Engineer: A tyrosine on one of the target's helices sits in the middle of this site, ringed by binder methionines. The target is a DinB-like domain-containing protein from Flavobacteriaceae, and the design is an 87-residue minibinder.

Target sequence: MNEAHRIQALFTDLYHGHPWLDVTLQDTLSRITPELAAQHPIKDGNTIWEIVNHIIAWREDVLKRVQGEVLQNPTNNYIEKINDPSHEAWQQTLEALETSQKEWLYFLNTFNEADFINEYPVNKLTYYQHIHGVIQHDSYHLGQIVLLAKMVKS

Starting binder: SNSSAEITPDELLKIAQKYTGDDELTQAVADALAISEEKGEDMTPELMGVMGQFMVKLAETDDDDDYIKGKASPEFQRLIAFLLQIY

Here is the predicted structure of the unmutated complex.
Amino acid sequence: MNEAHRIQALFTDLYHGHPWLDVTLQDTLSRITPELAAQHPIKDGNTIWEIVNHIIAWREDVLKRVQGEVLQNPTNNYIEKINDPSHEAWQQTLEALETSQKEWLYFLNTFNEADFINEYPVNKLTYYQHIHGVIQHDSYHLGQIVLLAKMVKS
Amino acid sequence: SNSSAEITPDELLKIAQKYTGDDELTQAVADALAISEEKGEDMTPELMGVMGQFMVKLAETDDDDDYIKGKASPEFQRLIAFLLQIY
């Protein structure tokens, strides 16, 4: 199994498999209502919903970078405010996350491993650092989601 | 902001050990913090991965009533505010 397939397995495990941190994105988010996802349990902090939007936006940004696009950094750090905390909007957010997952698995399945050493010109980080970094970024924010979910249910 | 939202690496490690009781996880946090300091980066991929694992473990604590209500010690409240920063 090559390195792209090992990383693909990490994406799968973290989303709905058996990751090293013992929780998954899909199972964790399936227990969260839009009302809970929109709550601010910490003053000046972000909601669960805003964190999920941040995960999706970063996944999409990195996918473009490692396909040769050069992007401007956003002023909002990939965080989108929630204007409509409906069940429909929450379902659309969860569907966008699932779409991002399918796109990443497809990309990794066809990835040319010679390209891992390519650098993103803005920060000089390799494609490998970007691609593997998505897993760690997702893990960090999943930990936050788990912690926030416990706080809002109290 | 205020100083109650900030936490030092030493404080983070003490709280990690106190509330998780997990020596290997606490050492992994310490190692990842050292890498972040050497690189001069606020949040490296190594630190992100370990912090995710730490937050999941922290959420499993038996002190749910005090923890969940934010009525735990001031050190714990500062830890929570620190952990919930977006990167």

Analyst: That tyrosine is the target's Y140. Every structure and every verdict on binding here is predicted rather than measured.

Engineer: What does E60D do, in the binder's third helix?

Analyst: It ranks about level with the start, which remains the working design. E60 only grazes the target's K150, and the shorter aspartate has no lasting contact, so there is probably little to lose.

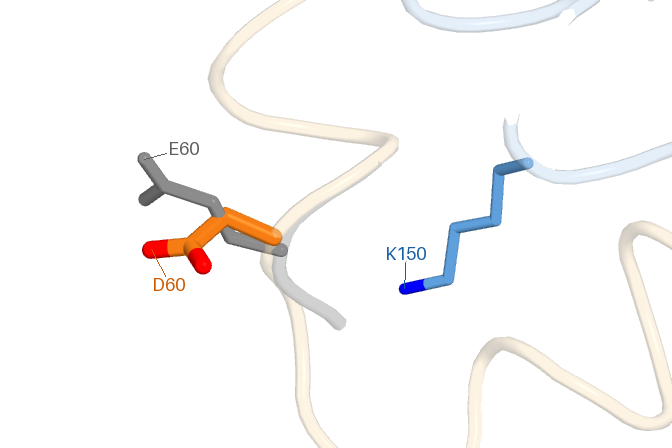
E60D beside target K150, with the old side chain gray, the new one orange and target residues blue. These views use one predicted model apiece and draw its polar contacts as dashes; the text goes by what most predictions agree on, which may be fewer bonds.

Engineer: And M43V, in a binder loop?

Analyst: The ranking hardly moves, so M43 stays. Valine gives up the methionine's contact with target Y140, while binder Q53 picks up target W20. This contact with the tyrosine seems dispensable.

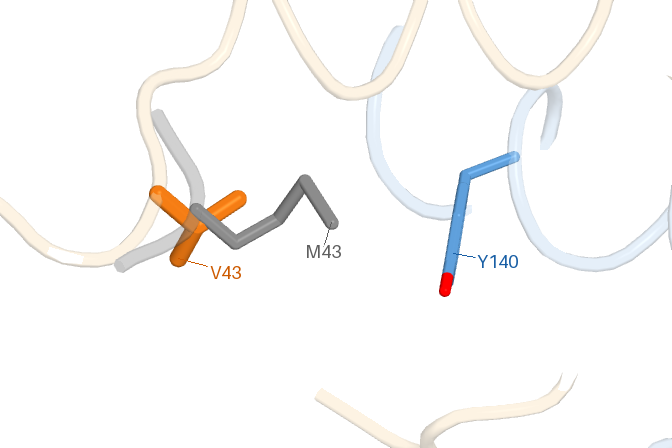
M43V with the target's Y140.

Engineer: How does V56G fare, in the third helix?

Analyst: It ranks far lower. V56 rests against L21 and V23 in a target loop. The glycine variant cannot be placed reliably, so its contacts are unknown. Plausibly, removing the side chain both empties a hydrophobic contact and loosens the helix.

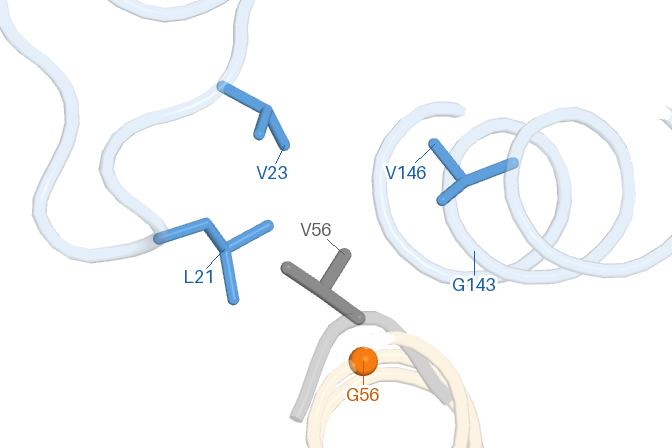
V56G with target L21, V23, G143 and V146.

Engineer: What about M48F, on the same helix?

Analyst: That variant ranks lower and is dropped. Methionine lies against the target's Q136, H137 and Y140, whereas phenylalanine misses H137. A rigid ring may fit this surface less well than a flexible chain.

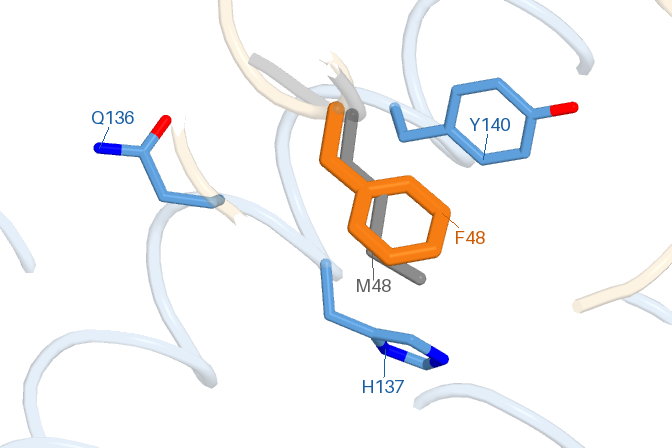
M48F facing target Q136, H137 and Y140.

Engineer: And Q53K, also in that helix?

Analyst: It ranks higher and becomes the working design. Glutamine touches only the target's L21. Lysine keeps that contact, lies along W20, hydrogen bonds to the W20 backbone and forms a salt bridge with D22. A hydrocarbon stem with a positive tip likely suits this oily loop and its acidic residue. Elsewhere, binder A59 gains target V146 and binder T61 gains a backbone hydrogen bond with target K150, while binder I80 leaves target L147.

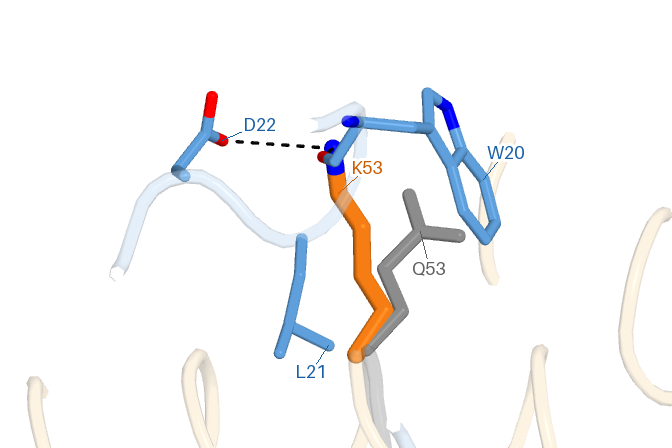
Q53K beside target W20, L21 and D22.

Engineer: With K53 in place, what comes of I86P in the binder's tail?

Analyst: The rank is much the same, and I86 stays. Isoleucine contacts the target's N46, I51, H54, I79 and H141, while proline merely brushes D44 and N46. Two backbone hydrogen bonds with target Y140 also disappear. New contacts from binder L84 and Y87 may compensate, or the tail may contribute little.

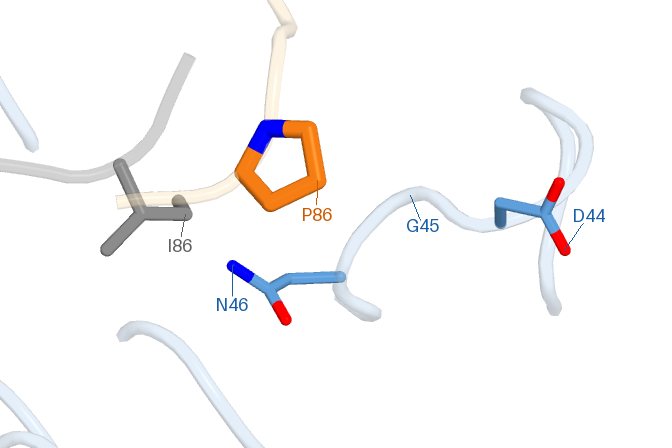
I86P near target D44, G45 and N46, with the old binder overlaid on the new pose.

Engineer: How about I80V, in the fifth helix?

Analyst: It ranks alongside the working design and is not kept. Both side chains meet the target's I42 and M151, so isoleucine's extra carbon appears unnecessary.

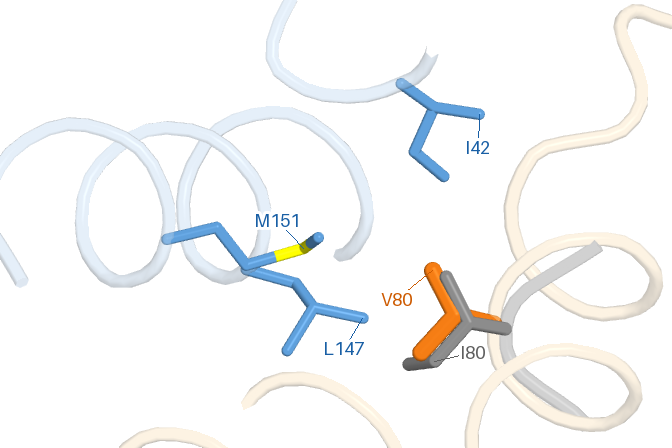
I80V with target I42, L147 and M151.

Engineer: Back in the third helix, what does M48N do?

Analyst: Asparagine ranks lower, so methionine remains. Like phenylalanine, it keeps target Q136 and Y140 but loses H137, and several contacts shift elsewhere. A short polar group probably covers the surface beside Y140 less well.

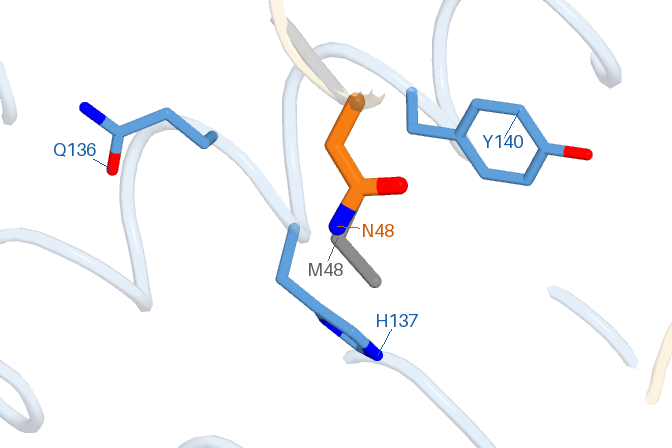
M48N with target Q136, H137 and Y140.

Engineer: And V50E, two residues along?

Analyst: This replacement ranks lower and is set aside. Valine and glutamate both just skim the target's W20, so the contacts don't explain the drop.

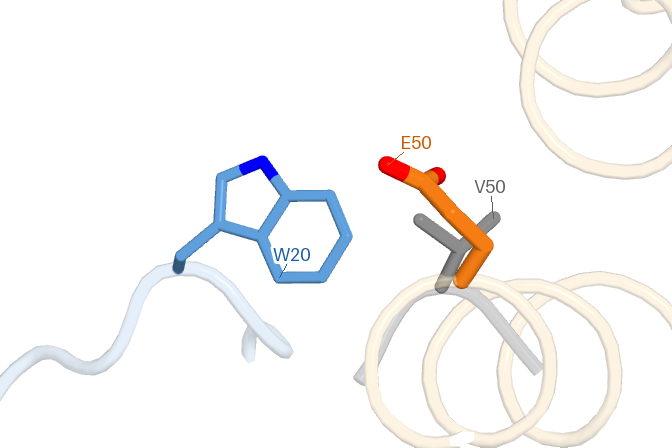
V50E beside the target's W20.

Engineer: What happens with D64F, in the fourth helix?

Analyst: The variant ranks higher, and F64 joins K53 in the working design. Aspartate has no stable target partner, while phenylalanine settles against L147, K150 and M151. The likely benefit is covering a hydrophobic patch that includes the lysine's stem.

Other contacts move too. Binder D65 forms a salt bridge with target K150, and binder A28 reaches target W20. The binder's M43, M48 and V56 let go of target Y140, Q136 and V146, respectively.

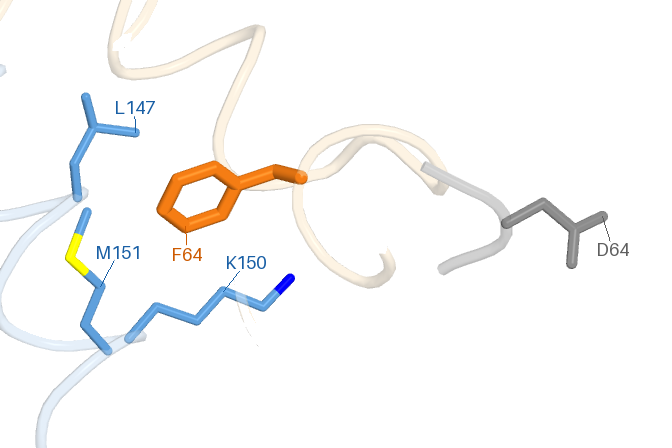
D64F with target L147, K150 and M151, the old binder superimposed on the new pose.

Engineer: From there, what about P45Q, early in the third helix?

Analyst: Its rank is essentially unchanged, so P45 stays. Proline touches target Q136. Glutamine touches both G133 and Q136, and hydrogen bonds to Q136 and the Q129 backbone. Those bonds may only repay the cost of taking polar groups out of water.

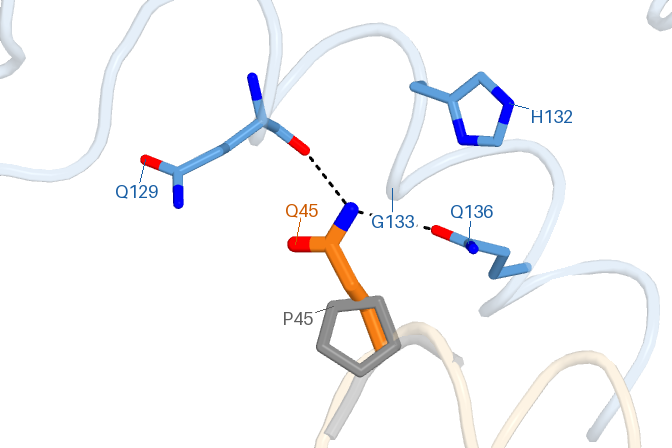
P45Q with target Q129, H132, G133 and Q136.

Engineer: And Y87R, at the tip of the tail?

Analyst: It comes out about even and is not carried forward. Tyrosine lies against the target's N46 and H141, whereas arginine leans on Y140 and hydrogen bonds to it. That looks like an exchange of comparable contacts.

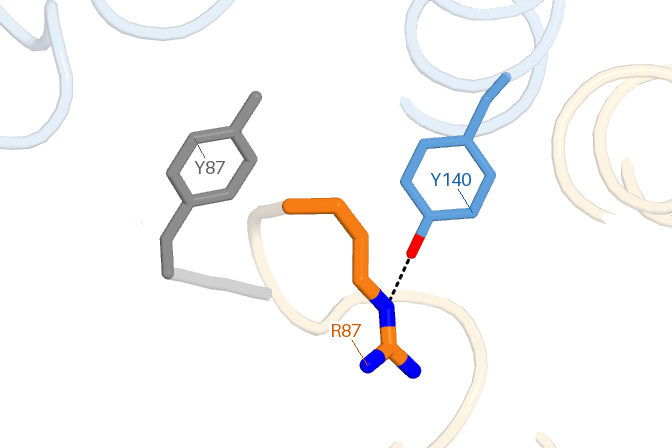
Y87R beside target Y140, with the old binder overlaid on the new pose.

Engineer: What does I86A do, next door?

Analyst: The ranking holds steady, and so does the working design. In that design I86 now touches target Y140, while alanine only skims D44, G45 and N46. As with proline, losing isoleucine's bulk seems to cost little.

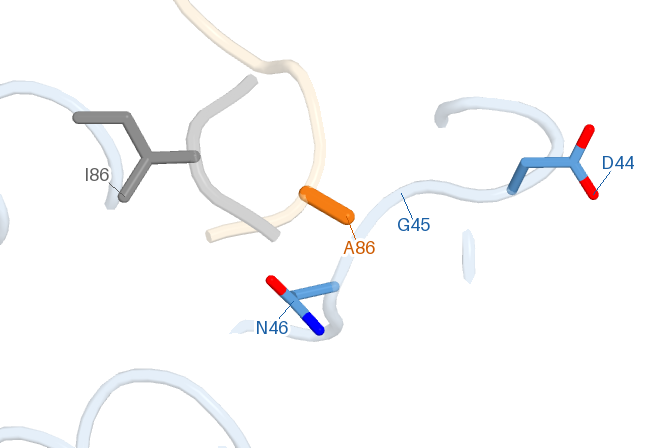
I86A near target D44, G45 and N46, the old binder superimposed on the new pose.

Engineer: How does P45N compare, in the third helix?

Analyst: It ranks about the same, leaving proline in place. Asparagine retains target Q136, adds G133 and hydrogen bonds to the Q129 backbone. Neither amide turns its extra contacts into better predicted binding.

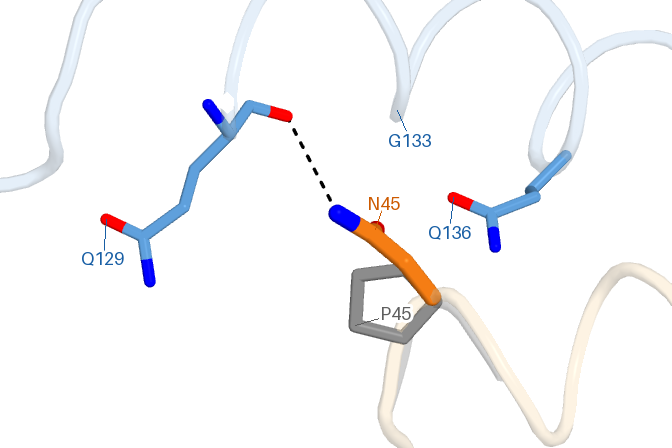
P45N with target Q129, G133 and Q136.

Engineer: And M48L, a turn further on?

Analyst: Leucine roughly ties with methionine, which stays. In this background, each rests on target Y140 alone. Taken with phenylalanine and asparagine, that suggests a preference for a medium aliphatic chain, although those two belong to earlier backgrounds.

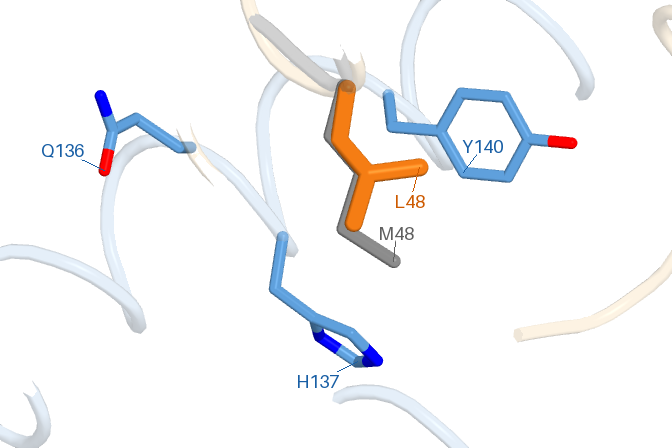
M48L facing target Q136, H137 and Y140.

Engineer: What about I86M in the tail?

Analyst: There is no real change in rank, and I86 is retained. Methionine trades target Y140 for I51, H54 and H141. Such different side chains ranking alike suggests that this position is permissive.

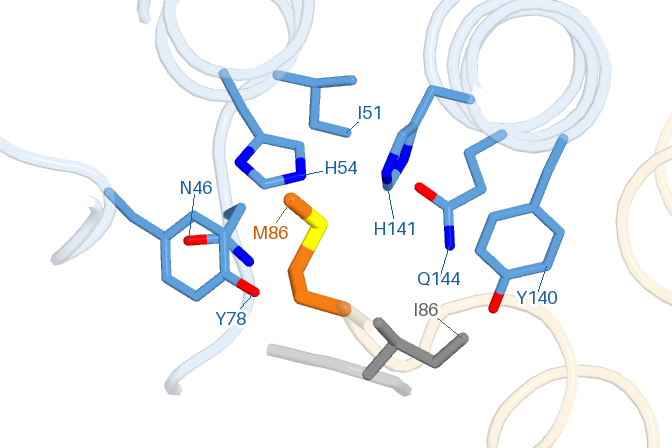
I86M with target N46, I51, H54, Y140 and H141.

Engineer: And L84V, in the fifth helix?

Analyst: It ranks on a par with the working design, which keeps leucine. L84 reaches the target's I42, Q144, L147 and L148, but valine reaches only I42. Binder I86 gains target N46, though the contacts don't clearly explain why the loss is tolerated.

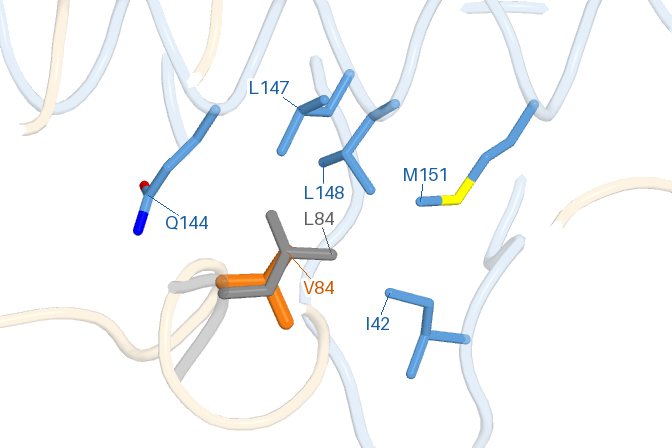
L84V with target I42, Q144, L147, L148 and M151.

Engineer: Which design is best overall?

Analyst: Q53K/D64F, which ranks far higher than the start and has a confidently predicted interface.

Its sequence: SNSSAEITPDELLKIAQKYTGDDELTQAVADALAISEEKGEDMTPELMGVMGKFMVKLAETDDFDDYIKGKASPEFQRLIAFLLQIY

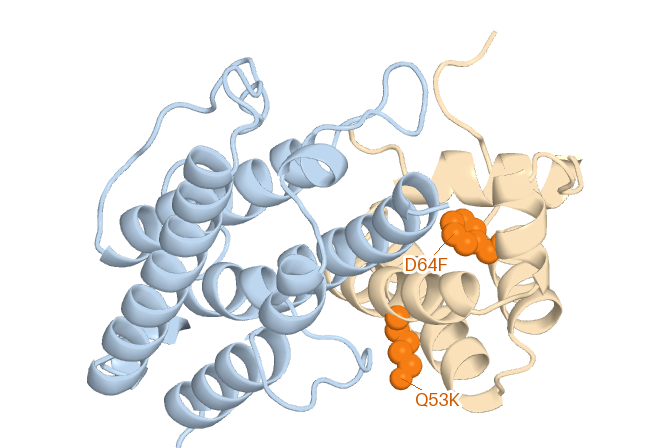
The whole final complex, with the target pale blue, the binder pale orange and the Q53K/D64F side chains as orange spheres.

Engineer: So what does this target want from a binder?

Analyst: The predictions favor covering three areas. At the target's loop from W20 to V23, they favor a hydrophobic side chain at binder position 56 and a lysine at 53 that reaches target D22. Around target Y140, the binder's M48, M51 and M55 supply nonpolar contacts, with leucine also acceptable at 48. At the target's L147, K150 and M151, they favor phenylalanine at binder position 64, with neighboring D65 supplying a salt bridge.

In the binder, they disfavor glycine at 56 most strongly, along with phenylalanine or asparagine at 48 and glutamate at 50. Positions 80 and 84 accept valine, and neither added hydrogen bonds at 45 nor the replacements at 86 and 87 improve predicted binding.